# Shaping a minibinder against a SymE family toxin

The target, a SymE family type I addiction module toxin from Bacillota: MFTRKEHRFFNDPYFKIVREEQQYIEVQSVNTGHCWNVFKNQFEPTCKVKLYHKHKSTDQYYHEHRQCRTVAEAIKEIKEHDEYVLQEAERKKNREANASEQETRHLKVYETSGYKYKPTPMIMLKGEWLRSWGFDAGAEVDVVCEGDGRLVIKAVNE

The starting binder: DDDFEIELRAKILDDDDFKKLYFKAKRKGGKDFLKLYAFSNKDGDVSVFVDFNGKKPGFYIVTLKDPTLDDIIEFIDEERKLFFKPDR

Predicted structure:
Amino acid sequence: MFTRKEHRFFNDPYFKIVREEQQYIEVQSVNTGHCWNVFKNQFEPTCKVKLYHKHKSTDQYYHEHRQCRTVAEAIKEIKEHDEYVLQEAERKKNREANASEQETRHLKVYETSGYKYKPTPMIMLKGEWLRSWGFDAGAEVDVVCEGDGRLVIKAVNE
Amino acid sequence: DDDFEIELRAKILDDDDFKKLYFKAKRKGGKDFLKLYAFSNKDGDVSVFVDFNGKKPGFYIVTLKDPTLDDIIEFIDEERKLFFKPDR
Repeated sequence: MFTRKEHRFFNDPYFKIVREEQQYIEVQSVNTGHCWNVFKNQFEPTCKVKLYHKHKSTDQYYHEHRQCRTVAEAIKEIKEHDEYVLQEAERKKNREANASEQETRHLKVYETSGYKYKPTPMIMLKGEWLRSWGFDAGAEVDVVCEGDGRLVIKAVNE
Repeated sequence: DDDFEIELRAKILDDDDFKKLYFKAKRKGGKDFLKLYAFSNKDGDVSVFVDFNGKKPGFYIVTLKDPTLDDIIEFIDEERKLFFKPDR
């Protein structure tokens, strides 16, 4: 059962209420269109509020986003995630604009001078432009050798 | 059952009206689980939250229209059988 104070969080222009029941409220964030289910879990003593998320109202399934102690924490999580989504959309827009201006980088193949017995060819990719193309630190990559002096590098994010 | 860890908790009101039920089944030695949270709505319907982790984790809601307790138990058993179906 949601309290009067808890209901105030959902009676905010930030949200569109999709469904409201005694044990859960489903909302859509107006700014991102993402959908959320805030479930007051009375069945598991270690989790009082479960927060479920789906990216589009047409998605078949939610997924568990966060276990929270209070509804206020769930609202904070929703707003923080929405802010992240909006920031990523803006970064993607900027990367696409920058890509039209700088699609070629001129690099030199080096040899590793610290390698044991003989030099080995090396191509060094370094710089903030990697983040603009979706290659954040810690990301895994695939390098596809296509022949003809061509390499294709793909980020494998999960 | 010998291969599953099962938890069932239920609360039923004085006149056999259903209030809430929690069901969890997990295969021993595995990561896959099925959790169902069932609770009555104000109109006598029952919302069933199906929370699962299998090939993909997921969550969905089913509304049972004016169900008996037997209807709820049958729904849970059918979902369990379907989720843990060995051949696909």

The site lies on the target's strands and loops. It mixes aromatic residues (Tyr24, Phe39, Phe43, Tyr52, Tyr61, Tyr62) with charged ones (Arg19, Glu44, Lys50, Glu64). Every structure and binding outcome here is predicted by computation, not measured. Each step mutates the template, meaning the best design so far, and is compared with it.

## 1. Ser47→Asn and Asp51→Gly

In the binder's fourth strand, Ser47 grazes target Arg19 and Tyr24, while Asp51 salt-bridges target Lys50 and hydrogen-bonds to Tyr52. What happens when both change?

Predicted binding is weaker, and no reliable pose emerges. Losing the aspartate's polar bonds is a plausible cause, but neither mutation is tested alone.

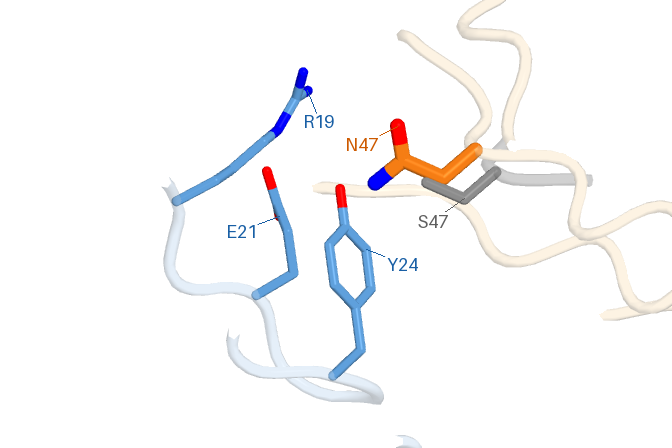
Ser47→Asn near target Arg19, Glu21 and Tyr24, with the old side chain gray, the new one orange and the target's residues blue. The close-ups each come from a single predicted structure, whose polar contacts are dashed; the text follows the consensus of the predictions, so the two can differ.

## 2. Phe49→Leu

Binder Phe49, also in strand four, rests against target Tyr24 and Phe39. How does leucine compare?

Predicted binding is much stronger, and this becomes the template. Leucine keeps both partners, and binder Phe59 now reaches target Asn37. A smaller hydrophobic side chain probably lets the surfaces fit together better.

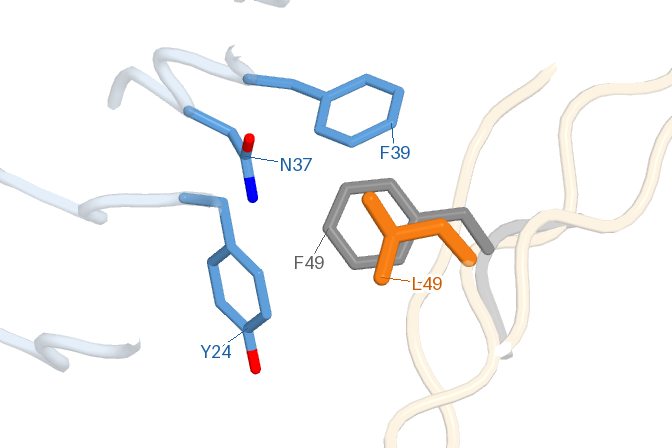
Phe49→Leu with target Tyr24, Asn37 and Phe39.

## 3. Phe39→Leu and Asp51→Pro

The binder's Phe39, in strand three, lies against target Gln23, Tyr24 and Phe43, and its Asp51 bonds to target Lys50 and Tyr52. What do leucine and proline do here?

Predicted binding is far weaker, with no dependable pose. Proline removes the charge and suits strands poorly, though the leucine may share the blame.

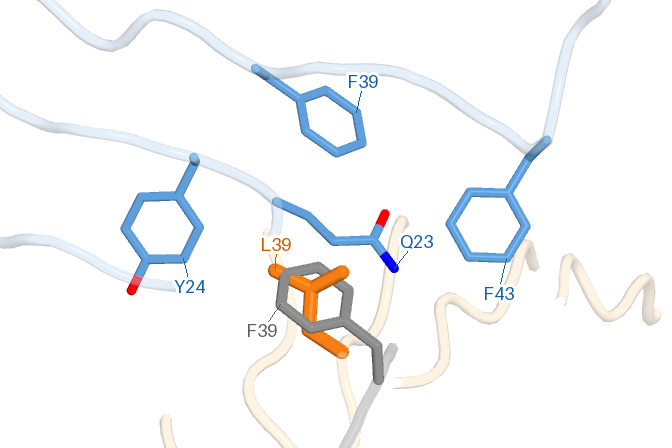
Phe39→Leu, overlaid on the template's pose, with target Gln23, Tyr24, Phe39 and Phe43.

## 4. Phe52→Met

Binder Phe52, in strand four, packs against target Tyr61. What does methionine make of this position?

The swap weakens predicted binding. Methionine only brushes Tyr61, suggesting that a flat ring covers this tyrosine better than a flexible chain.

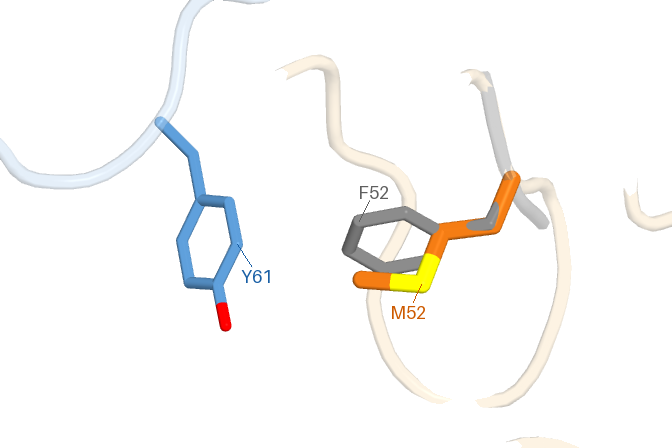
Phe52→Met with target Tyr61.

## 5. Lys20→Ala

Binder Lys20, in strand two, leans on target Phe43. Does its length matter?

Predicted binding is essentially unchanged, and the template stays. Alanine still touches Phe43, so the long, charged side chain seems to add little.

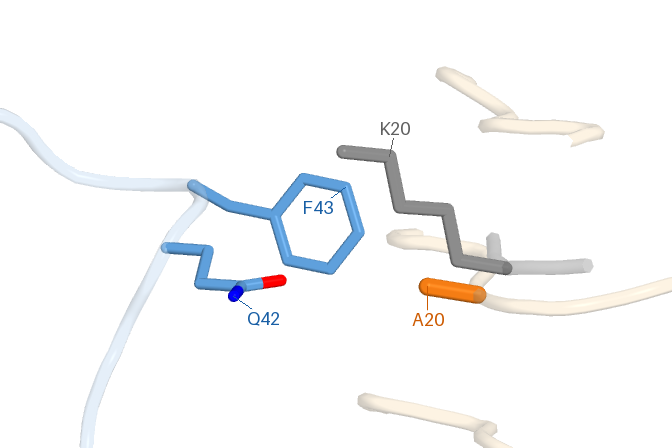
Lys20→Ala with target Gln42 and Phe43.

## 6. Phe39→Tyr and Phe59→Met

Binder Phe39 contacts target Gln23, Tyr24 and Phe43. Binder Phe59, in strand five, contacts target Asn37, Tyr52 and Tyr62, and pairs with Tyr62 through the backbone. How do the two mutations fare together?

Predicted binding is stronger, and both enter the template. Tyr39 trades target Tyr24 for target Phe39, while Met59 preserves its predecessor's contacts. This step alone cannot apportion the credit.

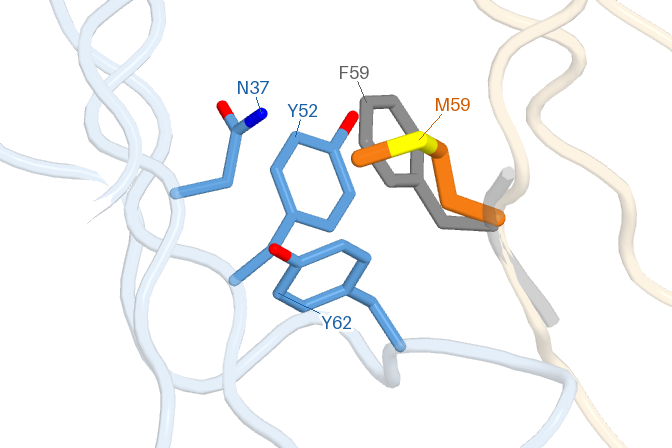
Phe59→Met with target Asn37, Tyr52 and Tyr62.

## 7. Lys20→Gln and Leu49→Lys

Binder Lys20 now hydrogen-bonds to target Gln42 as well as touching Phe43, and binder Leu49 sits on target Tyr24 and Phe39. What follows from replacing both?

The pair makes predicted binding much weaker, and the pose moves. Gln20 keeps only Phe43. Lys49 leaves Tyr24 and hydrogen-bonds to target Tyr52, but lands near target Lys50. Since position 20 tolerates alanine, a positive charge among aromatic rings and beside another lysine is the likelier problem.

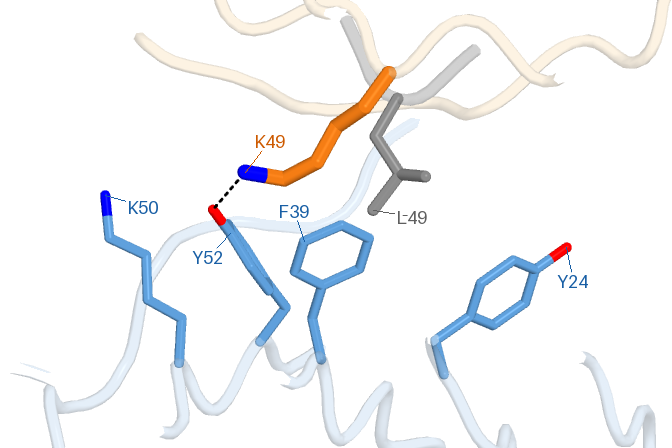
Leu49→Lys with target Tyr24, Phe39, Lys50 and Tyr52.

## 8. Tyr39→Phe

Binder Tyr39 touches target Gln23, Phe39 and Phe43. What is its hydroxyl worth?

Predicted binding holds about level, so the template keeps tyrosine. Phenylalanine exchanges target Phe43 for Tyr24. With the two rings nearly equivalent, Met59 probably supplies the gain in step 6.

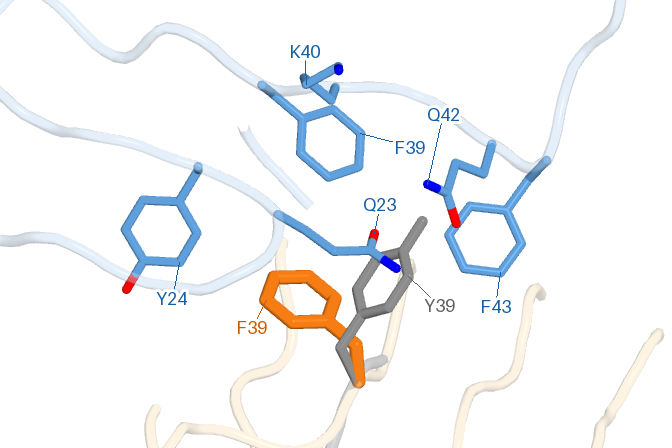
Tyr39→Phe with target Gln23, Tyr24, Phe39, Gln42 and Phe43.

## 9. Phe33→Ser

Binder Phe33, in strand three, has no lasting contact with the target. What effect does serine have?

Stronger binding is predicted, and Ser33 joins the template. It makes no lasting contact either, although binder Tyr39 now packs against target Gln42. The contacts do not clearly explain the gain.

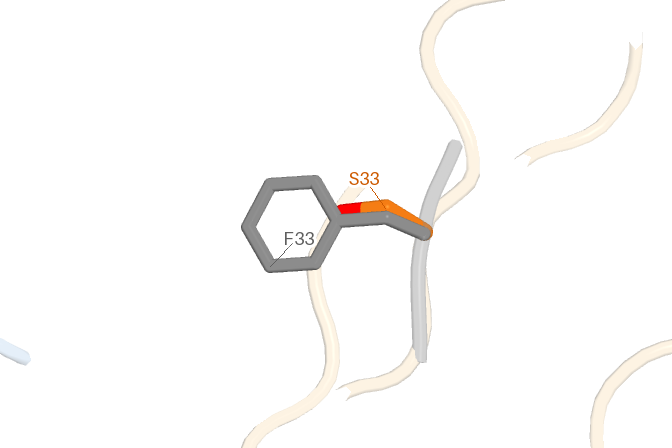
Phe33→Ser, with no target residue close enough to draw.

## 10. Pro57→Ile

Binder Pro57 sits in a loop, just grazing target His63. How does isoleucine do?

Predicted binding comes out weaker. Ile57 also only grazes His63, but binder Tyr39 loses target Gln42 and binder Leu49 loses target Tyr24. Proline's rigidity may help position the neighboring strands.

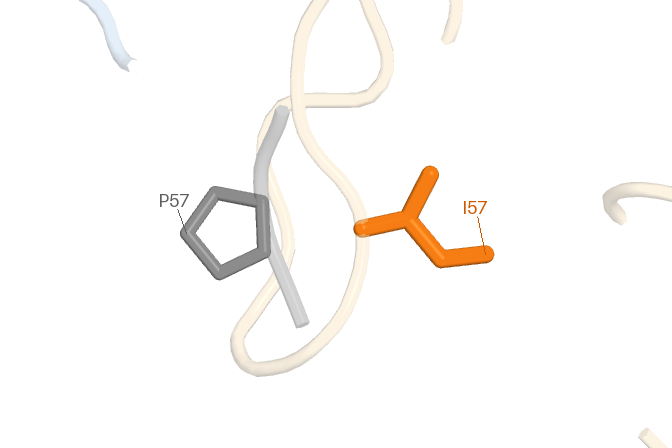
Pro57→Ile, with no target residue near enough to show.

## 11. Glu5→Asp

Binder Glu5, in strand one, makes no consistent target contact. Does shortening it register?

Predicted binding hardly moves, and the template stands. Aspartate keeps the charge and likewise stays out of the interface.

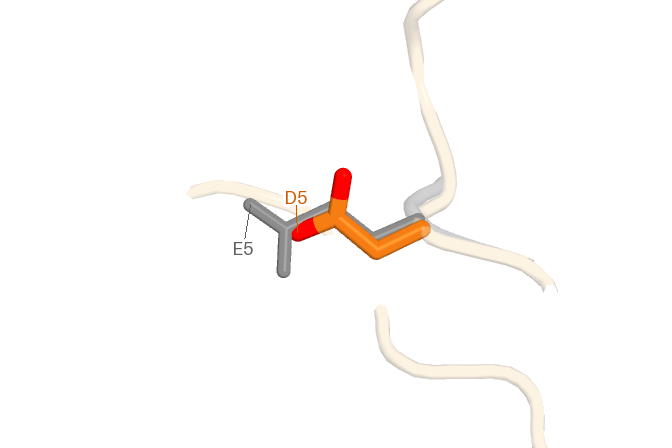
Glu5→Asp, with no target residue within drawing range.

## 12. Tyr22→Asn and Tyr37→Ile

Binder Tyr22, in strand two, covers target Phe43 and Glu44. Binder Tyr37, in strand three, packs against target Phe39 and Glu44 and hydrogen-bonds to Glu44 and Lys50. What comes of exchanging both tyrosines?

Predicted binding becomes far weaker. Asn22 retains only Phe43, and Ile37 touches target Phe39 and Phe43 but has no hydroxyl for hydrogen bonding. A new salt bridge from binder Lys24 to target Glu44 apparently cannot offset the combined loss.

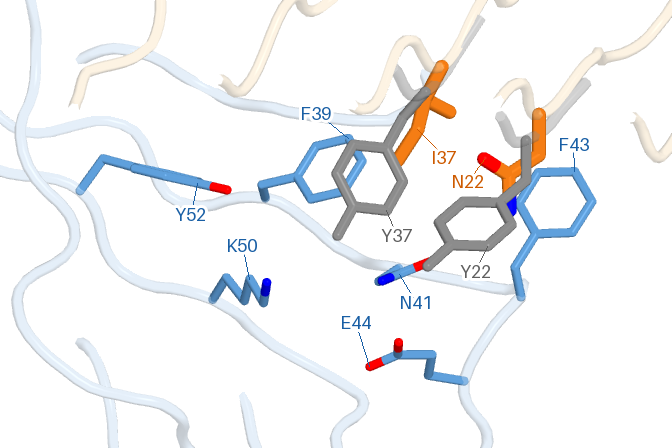
Tyr37→Ile and Tyr22→Asn with target Phe39, Phe43, Glu44 and Lys50.

## 13. Asp51→Lys

Binder Asp51 bonds to target Lys50 and Tyr52 but lies near the like-charged Glu64. Which charge suits this spot?

With lysine, predicted binding is much weaker. Lys51 does salt-bridge Glu64, but it faces Lys50 with a like charge and loses Tyr52. Those original partners appear to matter more.

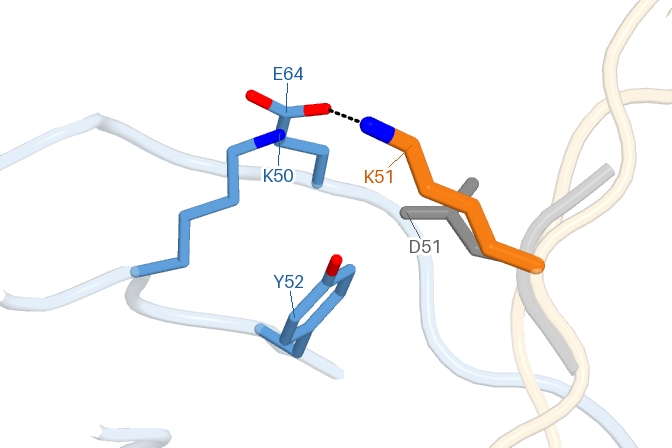
Asp51→Lys with target Lys50, Tyr52 and Glu64.

## 14. Tyr39→Met and Thr63→Asp

Binder Tyr39 contacts target Gln23, Phe39, Gln42 and Phe43, hydrogen-bonding to the Gln42 backbone. Binder Thr63, in strand five, hydrogen-bonds to target Arg19. What does this pair of mutations bring?

Predicted binding is stronger, and both are carried into the template. Met39 gives up Gln42 but gains target Tyr24, and Asp63 forms a salt bridge with Arg19. Adaptable packing, charge pairing or both could be responsible.

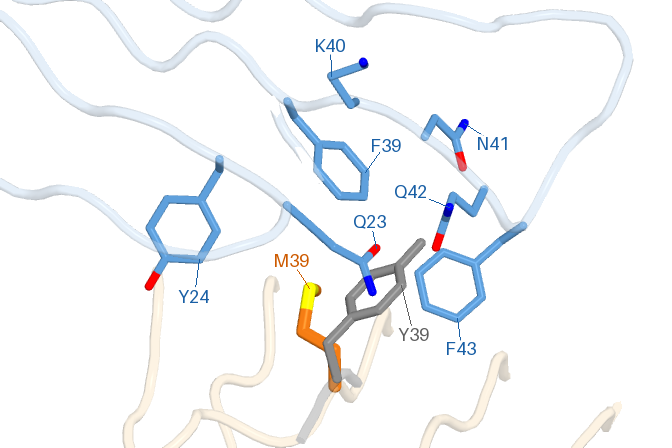
Tyr39→Met with target Gln23, Tyr24, Phe39, Gln42 and Phe43.

## 15. Pro57→Ile and Arg88→Gln

The backbone of binder Pro57 now hydrogen-bonds to target His63, while the binder's terminal Arg88 has no regular partner. What happens when both are mutated?

Far weaker binding is predicted, without a trustworthy pose. Step 10 makes the lost proline the main suspect, though this pairing cannot isolate it.

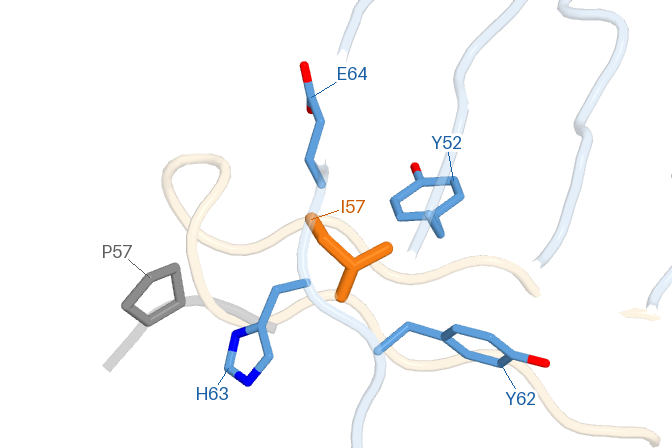
Pro57→Ile, overlaid on the template's pose, with target Tyr52, Tyr62, His63 and Glu64.

## 16. Leu49→Gly and Asp51→Tyr

Binder Leu49 packs against target Tyr24 and Phe39, and binder Asp51 holds target Lys50 and Tyr52. How does this redistribution of bulk play out?

Predicted binding is much weaker, and the binder shifts. Gly49 has no stable contact, while Tyr51 touches target Phe39 and Tyr52 but cannot form the salt bridge. Both losses may contribute.

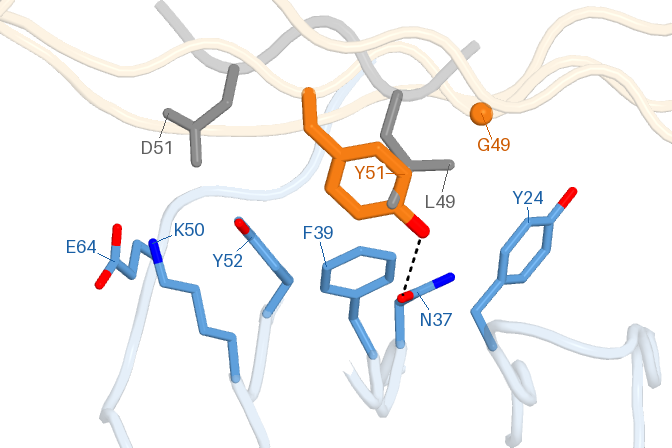
Asp51→Tyr and Leu49→Gly with target Tyr24, Phe39, Lys50 and Tyr52.

## 17. Tyr22→Asp

Binder Tyr22 lies against target Phe43 and Glu44, and now also hydrogen-bonds to Glu44. What does aspartate do here?

It leaves predicted binding weaker. Asp22 still touches Phe43 but brings a negative charge near Glu44, whose salt bridge passes from binder Lys35 to binder Lys24. Repulsion and the missing ring probably both count.

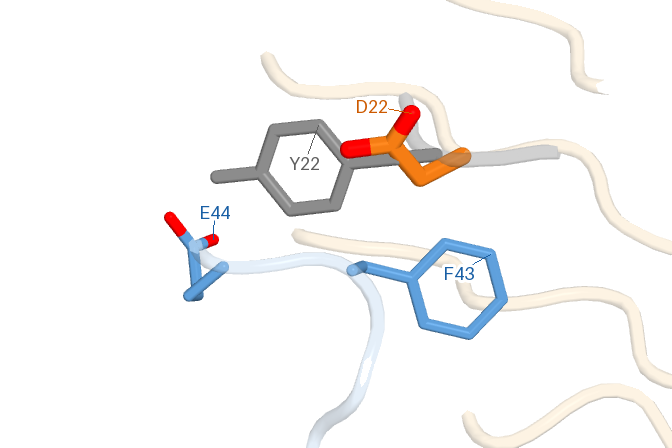
Tyr22→Asp with target Phe43 and Glu44.

## 18. Pro57→Ile

Binder Pro57 hydrogen-bonds through its backbone to target His63. How does isoleucine alone fare in the present template?

Predicted binding is far weaker, and no convincing pose is found. This mutation is therefore enough to account for step 15. Isoleucine has a backbone carbonyl too, so proline's contribution is probably the shape of the loop.

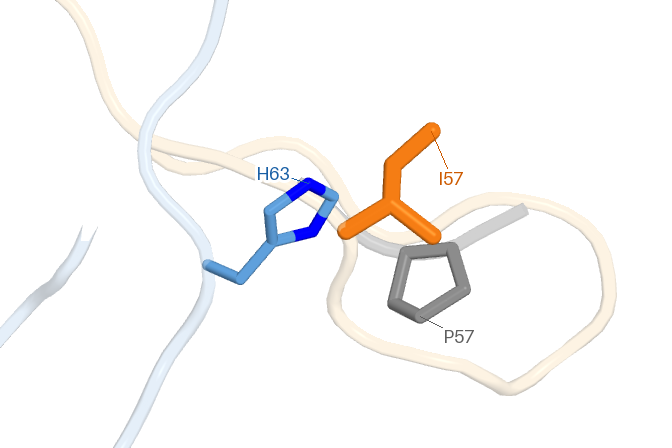
Pro57→Ile with target His63.

## What this target wants

The best design comes from step 14 and carries Phe33→Ser, Phe39→Met, Phe49→Leu, Phe59→Met and Thr63→Asp. Its interface is modelled with confidence, and its predicted binding is much stronger than the starting binder's.

Its sequence: DDDFEIELRAKILDDDDFKKLYFKAKRKGGKDSLKLYAMSNKDGDVSVLVDFNGKKPGMYIVDLKDPTLDDIIEFIDEERKLFFKPDR

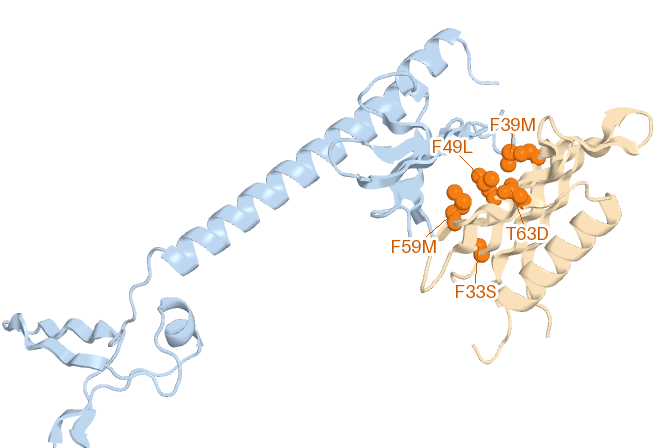
The whole final complex, with the target pale blue, the binder pale orange and the side chains that differ from the start as orange spheres.

The predictions favor hydrophobic side chains of moderate size over the target's aromatic patch. Binder position 49 does best with leucine against target Tyr24 and Phe39. Methionine appears to suit position 59, beside target Tyr52 and Tyr62, while position 39 accommodates methionine, phenylalanine or tyrosine. Rings are favored at binder position 52, against target Tyr61, and at 22 and 37, where tyrosines both pack and hydrogen-bond around target Phe43 and Glu44, although 37 is never changed alone.

The predictions also favor aspartate at binder position 51 for target Lys50 and Tyr52, proline in the loop at 57 and, for unclear reasons, serine at 33. Aspartate at 63 complements target Arg19, though its benefit is not isolated. Binder positions 5 and 20 tolerate the single changes tried. They argue against losing Asp51 or Pro57, placing an acid at 22 beside target Glu44 and, judging from paired mutations, putting lysine or glycine at 49.